The target is methylated-DNA--protein-cysteine methyltransferase from Francisellaceae.

Target sequence: MLKETHQIYLAAINKGNYNTVFYTEEINTPIGNLIAIADDNYLYACFFISDSNIYAIEKLLKIYNAKISFKTNDITNQTRNQLDEYFNKELKTFSIPLQLTGTDFQKQVWHELIKIPYGETISYLEEATNIGKPSAFRAVANANGKNVLPIIIPCHRVINSNGKLGGYTGGLDKKEFLLNLECSNLIHKN

Starting minibinder sequence: SPVDFSDPQQVYKFLVKTQEESEDTIDFRADAADAAVEALSPDDSPEGKAVYASIDRVREEAKASVRAVFAGLLELNERLAAQQ

The predicted pose of the binder on its target:
């Protein structure tokens, strides 16, 4: 749950001068609580709530000159509904409209992640090769770690070529849970 | 379009993007050096391991330097914005 002191801090950003409003929704999942951040048209972020995530939210507000609202909208509701369906093994492909924020390289990496099918994995080498930079293993891994839309942009589906999990910003327990969820659903032939 | 350096929001956006692009470039060059070590020392030699360790150190030191510079630039932008 986002702390009241953090809400007060964030609400002060761009209070009197803003281009747009960002709506928010806190979403409970089996592996932790997420905060979704959207305008009227796009989801900008949906990541695990932590004390350090205040800086990620502040950064988005400043980049877009946005005022934060602690009210939901149609996009945050759609995000909650699809995440609920995903964790209930009823949804394999997200259809939420996304606005990506980052460098051209980061966006290229995140677009490649979106192509990885439900229940499948690729290696960091395969990911780097697919973007035309086959030697860029660490650069790709760092871009995966900067993904502010985990689960929806499936950075959990990239593992080491030796089968080890590699890294995950929210912790390897979450990555293992997501991979097991997707694998068990395919085995049960739903 | 060019950045309006009198607009603190445009400067903020420029500084954040420039910092992240600089870190991407550091990783690209370090990854290329790693690939060269793999090609020149495909066995697990002590000499190859030492070069990998040096590349890692330089990669992290360079990123730390970039982060320190841009933290200072972001702070300057915040101070100027507060004076407007």
């Amino acid at each position: 749950m986002l702390k009241e002191t953090h809400q007060i801090y964030l609400a002060a950003i761009n209070k009197g001068n803003y281009n747009t409003v960002f709506y928010t929704e806190e979403i409970n999942t089996p592996i932790g609580n997420l905060i979704a951040i959207a305008d009227d048209n796009y989801l900008y972020a949906c990541f695990f709530i932590s004390d350090s995530n205040i800086y990620a939210i502040e950064k988005l507000l400043k980049i877009y000159n946005a005022k934060i609202s602690f009210k939901t909208n149609d996009i945050t509701n759609q995000t909650r509904n699809q995440l609920d369906e995903y964790f209930n093994k009823e949804l394999k492909t997200f259809s939420i409209p996304l606005q990506l924020t980052g460098t051209d390289f980061q966006k290229q990496v995140w677009h490649e992640l979106i192509k990885i099918p439900y229940g499948e994995t690729i290696s960091y080498l395969e990911e780097a090769t697919n973007i035309g930079k086959p030697s860029a293993f660490r650069a790709v891994a760092n871009a995966n770690g900067k993904n502010v839309l985990p689960i929806i942009i499936p950075c959990h589906r990239v593992i080491n070529s030796n089968g080890k999990l590699g890294g995950y910003t929210g912790g390897l327990d979450k990555k293992e849970f997501l991979l097991n969820l997707e694998c068990s659903n395919l085995i049960h032939k739903n | 379009s060019p950045v309006d350096f009198s607009d603190p929001q445009q400067v903020y956006k420029f500084l954040v993007k420039t910092q992240e692009e600089s870190e991407d470039t550091i990783d690209f060059r370090a990854d290329a050096a790693d690939a060269a070590v793999e090609a020149l020392s495909p066995d697990d030699s002590p000499e190859g391991k030492a070069v990998y360790a040096s590349i890692d150190r330089v990669r992290e030191e360079a990123k730390a330097s970039v982060r320190a510079v841009f933290a200072g630039l972001l702070e300057l932008n915040e101070r100027l914005a507060a004076q407007q």

All structures here are computer models, and every effect on binding is predicted from them, not measured.

## Variant 1: D34R

Problem: I only have budget for variants predicted to improve binding. Does D34R qualify?

Solution: It doesn't; predicted binding drops sharply. Asp34, on the binder's first helix, has no steady target contact, yet with arginine there the binder finds no reliable placement. Repulsion from the target's nearby Arg138 is a possible cause.

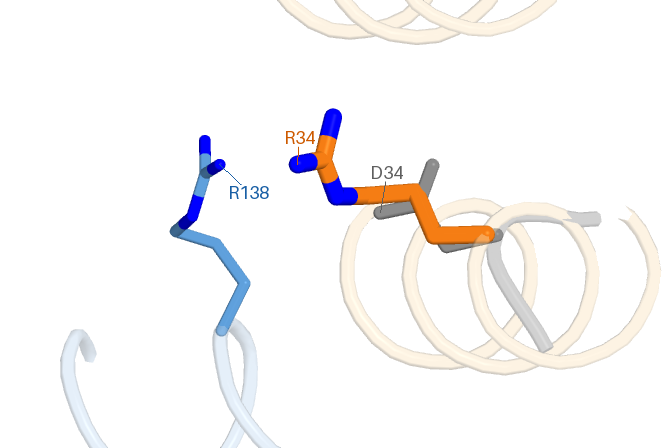
D34R overlaid on the earlier pose near Arg138, with the old side chain gray, the new one orange and target residues blue. The close-ups each come from a single predicted structure, whose polar contacts are dashed; some don't hold up in repeat predictions, and the text doesn't count them.

## Variant 2: E23W

Problem: Does E23W impair modelled binding?

Solution: Yes, severely. Glu23, on the first helix, forms a salt bridge with the target's Lys146. Tryptophan is bulky and uncharged, so it cannot replace that pairing, which may explain why no convincing complex emerges.

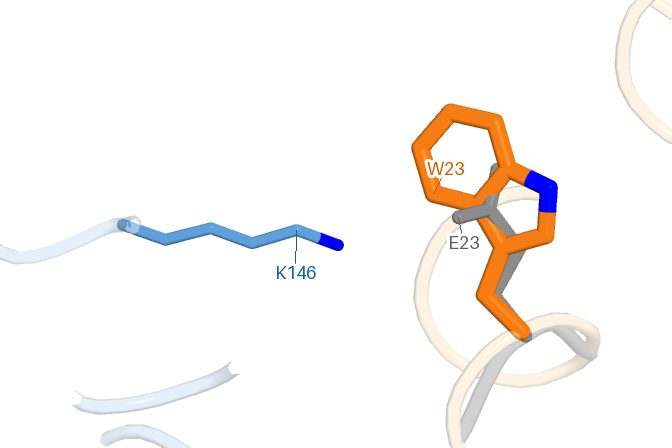
E23W overlaid on the earlier pose, with target Lys146.

## Variant 3: E20D and D24N

Problem: In your opinion, do E20D and D24N together push predicted affinity up or down?

Solution: Far down. On the first helix, Glu20 pairs with the target's Lys59, while Asp24 hydrogen-bonds to its Thr103 and rests against Phe105. Shortening one acid and neutralizing the other leaves the binding geometry uncertain; this variant cannot separate their effects.

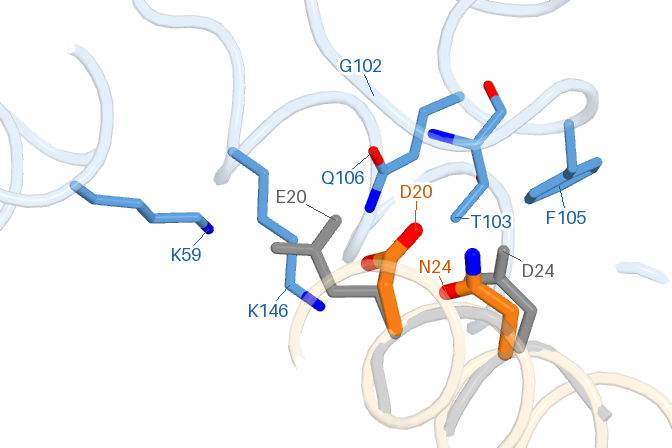
E20D and D24N overlaid on the earlier pose, with target Lys59, Thr103, Phe105 and Lys146.

## Variant 4: F28L

Problem: Does F28L weaken or strengthen computed binding?

Solution: It strengthens it, and this variant becomes the current lead. Phe28, on the first helix, lies against the target's Phe105, Lys133 and Ala139. Leucine gives up Lys133 but keeps the two nonpolar partners, suggesting that a smaller hydrophobic side chain fits more comfortably.

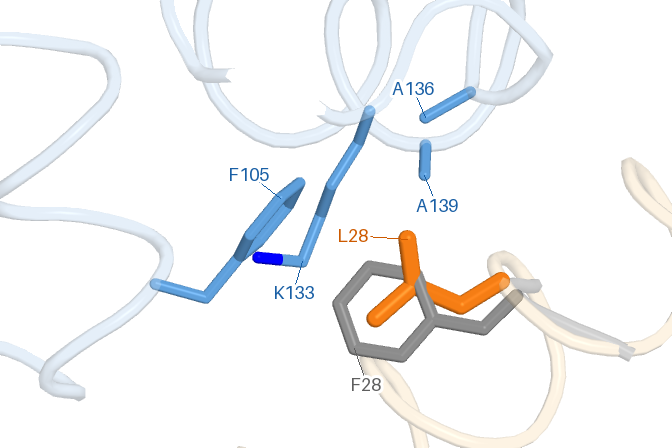
F28L with target Phe105, Lys133 and Ala139.

## Variant 5: D34R

Problem: Statement: on the Leu28 lead, D34R would impair predicted recognition of the target. True?

Solution: True, and badly. Asp34 still has no lasting partner, and the arginine variant again fails to dock reliably. No lost contact explains this, though the charge reversal may matter.

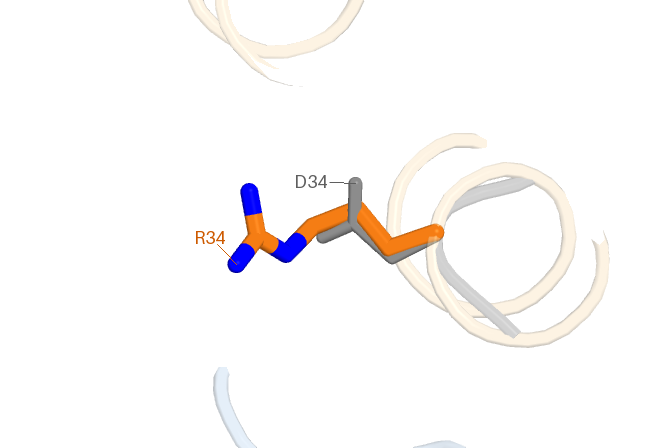
D34R overlaid on the earlier pose, with no target residue close enough to draw.

## Variant 6: T25E and D34R

Problem: My budget covers only predicted gains in binding. Does T25E with D34R qualify?

Solution: It doesn't; predicted binding plunges. Neither first-helix residue touches the target consistently in the lead, and the variant has no dependable pose. D34R alone does this too, so the added acid offers no rescue and its own effect is unknown.

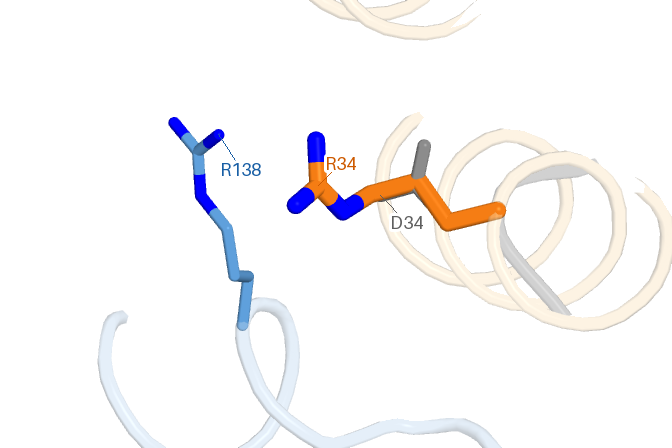
D34R from the double mutant, overlaid on the earlier pose near target Arg138.

## Variant 7: E23D and D24Q

Problem: Is the combination of E23D and D24Q expected to impair binding?

Solution: Yes, greatly. In the lead, Glu23 reaches the target's Lys146, and Asp24 sits against its Thr103 and Phe105, hydrogen-bonding to the threonine. The variant has no trustworthy placement. Shorter reach at 23, a longer neutral side chain at 24, or both could be responsible.

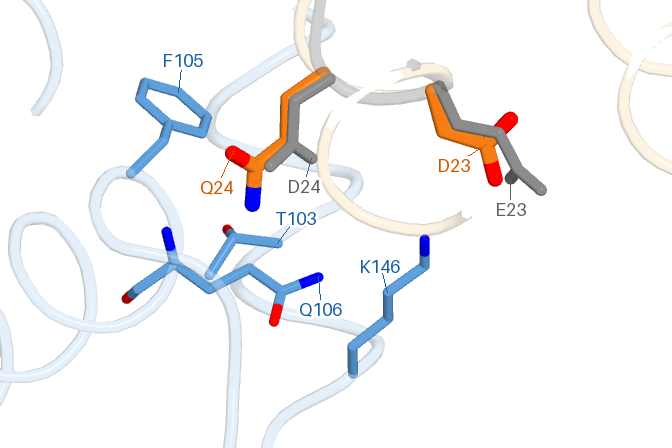
E23D and D24Q overlaid on the earlier pose, with target Thr103, Phe105 and Lys146.

## Variant 8: A81K

Problem: Would you say A81K moves predicted affinity up or down?

Solution: Neither, it seems, so the lead stands. Ala81, near the end of the binder's second helix, has no regular target contact. Lysine only grazes the target's Asn14, probably too little to matter.

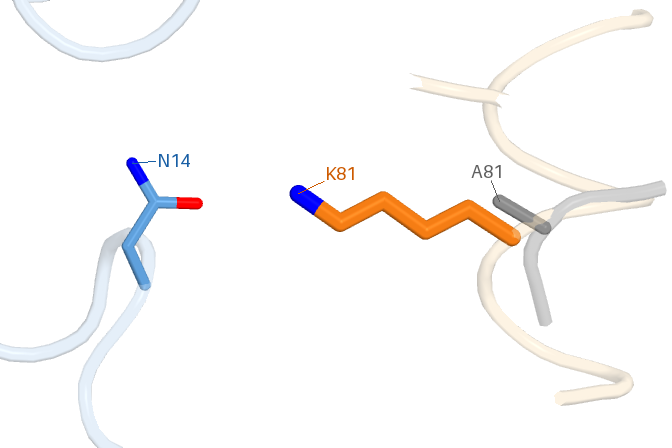
A81K with target Asn14.

## Variant 9: E20D and D27Y

Problem: Do E20D and D27Y together weaken or strengthen modelled binding?

Solution: They strengthen it, and both join Leu28 in the current lead. Glu20 pairs only with the target's Lys59, whereas Asp20 bridges Lys59 and Lys146. Asp27, also on the first helix, touches the target's Ala139 and hydrogen-bonds to Asn142; tyrosine trades that bond for broad contact with Arg138, Ala139 and Asn142.

The target's Arg138 also changes partners, forming a salt bridge with the binder's Asp34 instead of Asp56 and no longer resting against the binder's Arg59. Neither mutation can take sole credit. Since Asp20 is tolerated here, D24N becomes the likelier culprit in variant 3.

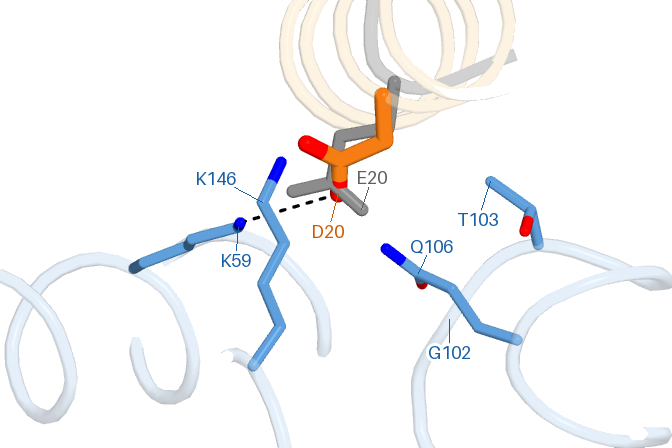
E20D with target Lys59 and Lys146.

## Variant 10: V16A and D31Y

Problem: Statement: V16A with D31Y would impair computed recognition. True?

Solution: True, by a wide margin. On the first helix, Val16 leans on the target's Lys59, whereas alanine touches Ile63. Asp31 hydrogen-bonds to the backbone of the target's Arg138 and Ala139; tyrosine loses those bonds, keeping only contact with Ser135 and Ala136.

The binder's Asp34 and Tyr52 gain contacts around Arg138, but Asp20 loses Lys146. The missing backbone bonds are a plausible cause, although V16A may contribute.

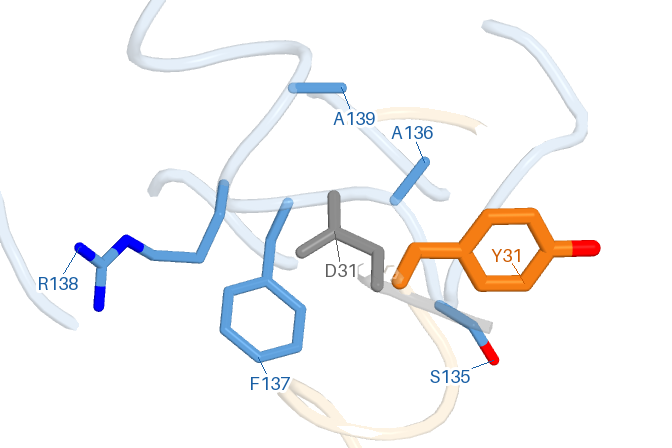
D31Y with target Ser135, Ala136, Arg138 and Ala139.

## Variant 11: V16I

Problem: I can only afford variants expected to bind better. Does V16I qualify?

Solution: It doesn't; predicted binding is flat, and Val16 stays. Isoleucine meets the target's Lys59 as valine does, while the binder's Asp20 loses its salt bridge to that lysine. The extra carbon appears to bring no net benefit.

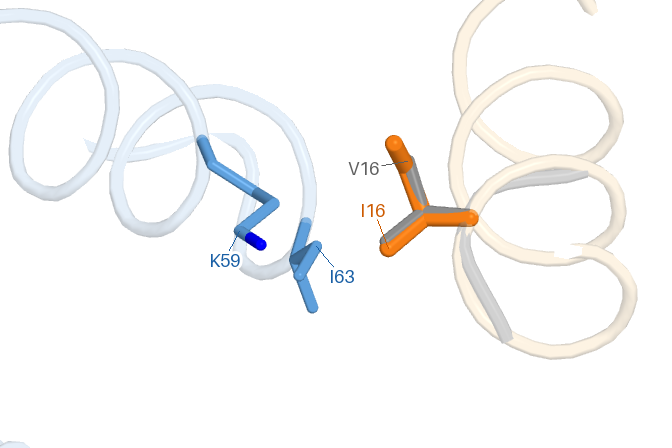
V16I with target Lys59 and Ile63.

## Variant 12: Y27Q

Problem: Does Y27Q impair predicted binding?

Solution: Yes. Tyr27 covers the target's Arg138, Ala139 and Asn142. Glutamine keeps Ala139 and hydrogen-bonds to Asn142, much like the original aspartate, but loses Arg138. The binder's Asp20 and Glu23 both lose Lys146. Although the binder's Arg59 no longer sits near the like-charged Arg138, broad packing seems more valuable here than a hydrogen bond.

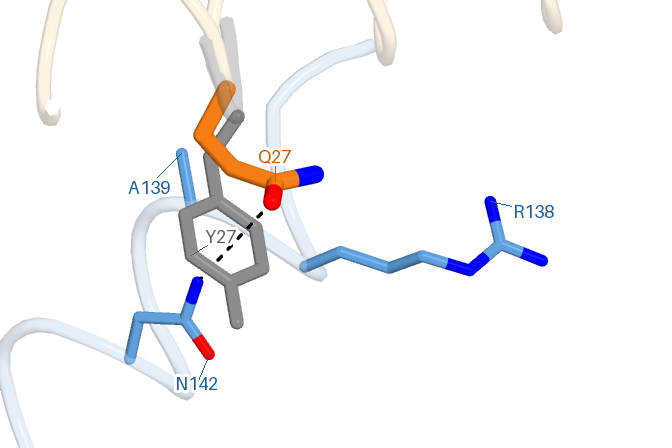
Y27Q with target Arg138, Ala139 and Asn142.

## Variant 13: E23K

Problem: I'd welcome your view: does E23K push computed affinity up or down?

Solution: Steeply down. Glu23 pairs with the target's Lys146, and the lysine variant never settles into a credible complex. Replacing an attraction with two neighbouring positive charges is the likely reason.

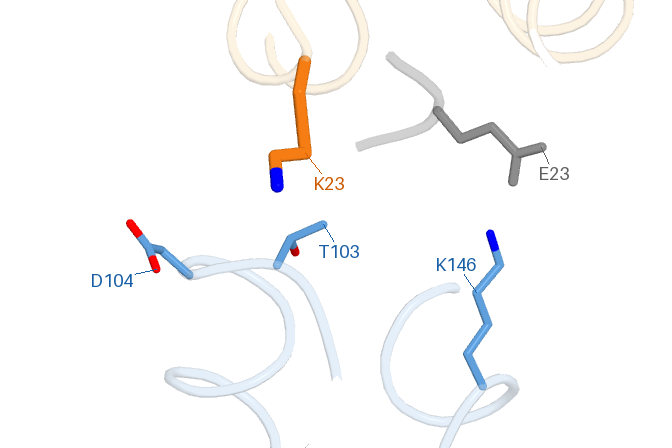
E23K overlaid on the earlier pose, with target Thr103, Asp104 and Lys146.

## Variant 14: K13E

Problem: Is K13E predicted to weaken or strengthen binding?

Solution: To weaken it. Lys13, on the first helix, lies against the target's Ile63, which glutamate hardly reaches. The binder's Val16 picks up Ile63, but Asp20 loses Lys146. Lysine's long hydrocarbon stem probably suits isoleucine better than a shorter acid does.

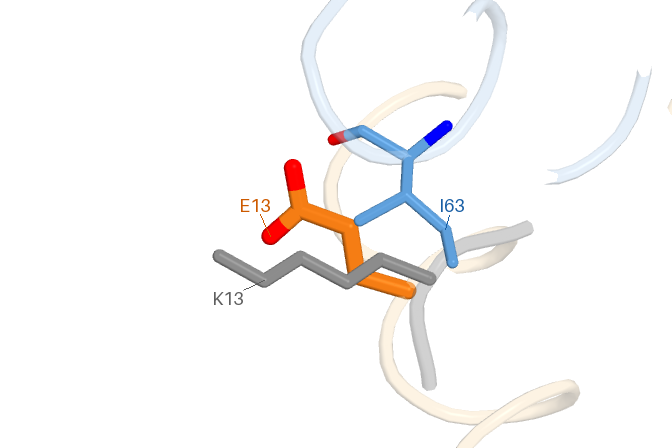
K13E with target Ile63.

## Variant 15: A35P

Problem: Statement: A35P would impair modelled recognition. True?

Solution: True, drastically. Ala35 only brushes the target's Ser135, yet the proline variant cannot be placed with confidence. Proline lacks a backbone amide hydrogen and may distort the first helix near Asp31 and Asp34.

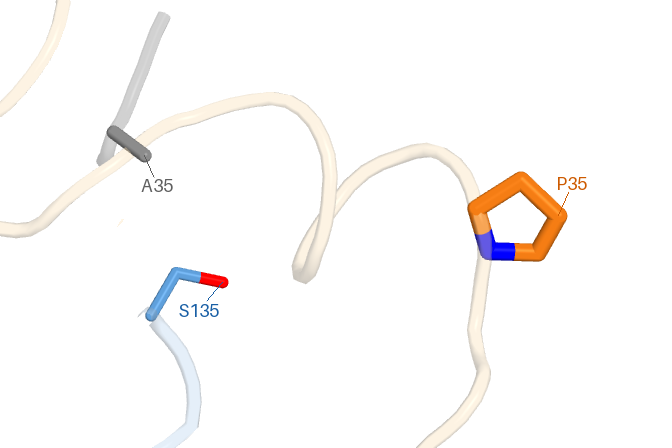
A35P overlaid on the earlier pose, with target Ser135.

## Variant 16: K13Y and Y27M

Problem: Only predicted improvements fit my budget. Does K13Y with Y27M qualify?

Solution: It doesn't; predicted binding is about level, so neither mutation is kept. Tyr13 retains lysine's contact with the target's Ile63, and Met27 covers Arg138, Ala139 and Asn142 as tyrosine does. The binder's Glu23 adds a hydrogen bond to Asn142. Both positions seem to accept other side chains that preserve packing, though opposing effects could cancel.

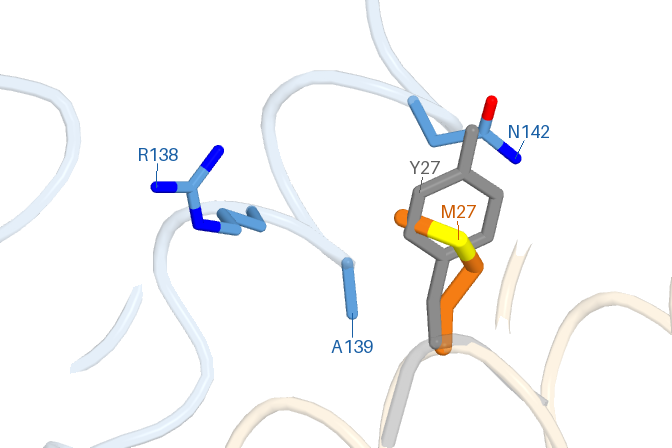
Y27M with target Arg138, Ala139 and Asn142.

## What the target wants

The best design is variant 9, carrying E20D, D27Y and F28L. Its modelled interface is confident, and its predicted binding is far better than the starting design's.

Final sequence: SPVDFSDPQQVYKFLVKTQDESEDTIYLRADAADAAVEALSPDDSPEGKAVYASIDRVREEAKASVRAVFAGLLELNERLAAQQ

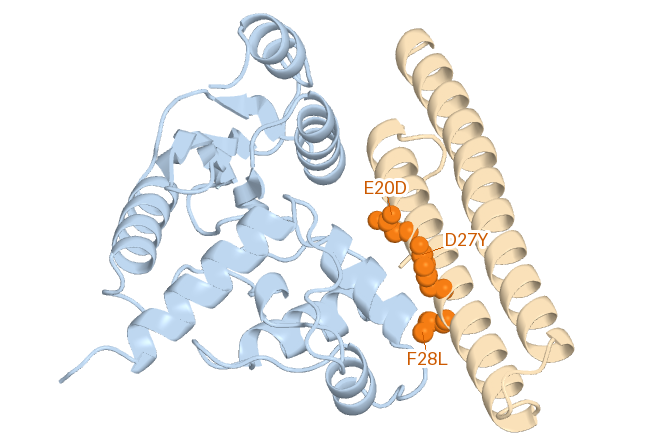
The final complex, with the target pale blue, the binder pale orange and the mutated side chains as orange spheres.

The predictions favor a first helix that presents acids to a positively charged target surface: Asp20 to Lys59 and Lys146, Glu23 to Lys146, and Asp34 to Arg138. They also favor keeping Asp24 against the target's Thr103 and Asp31 against the backbone of Arg138 and Ala139, though these two are changed only alongside other mutations.

For packing, the models prefer leucine to phenylalanine at binder position 28, and tyrosine or perhaps methionine at 27. Position 13 seems to need enough nonpolar surface to meet the target's Ile63, and valine suffices at 16. The binder's Gln9, Tyr12, Glu21 and Glu78 also make contacts but are untested.

The predictions argue against positive charge at 23 or 34, tryptophan at 23, glutamate at 13, glutamine at 27 and proline at 35.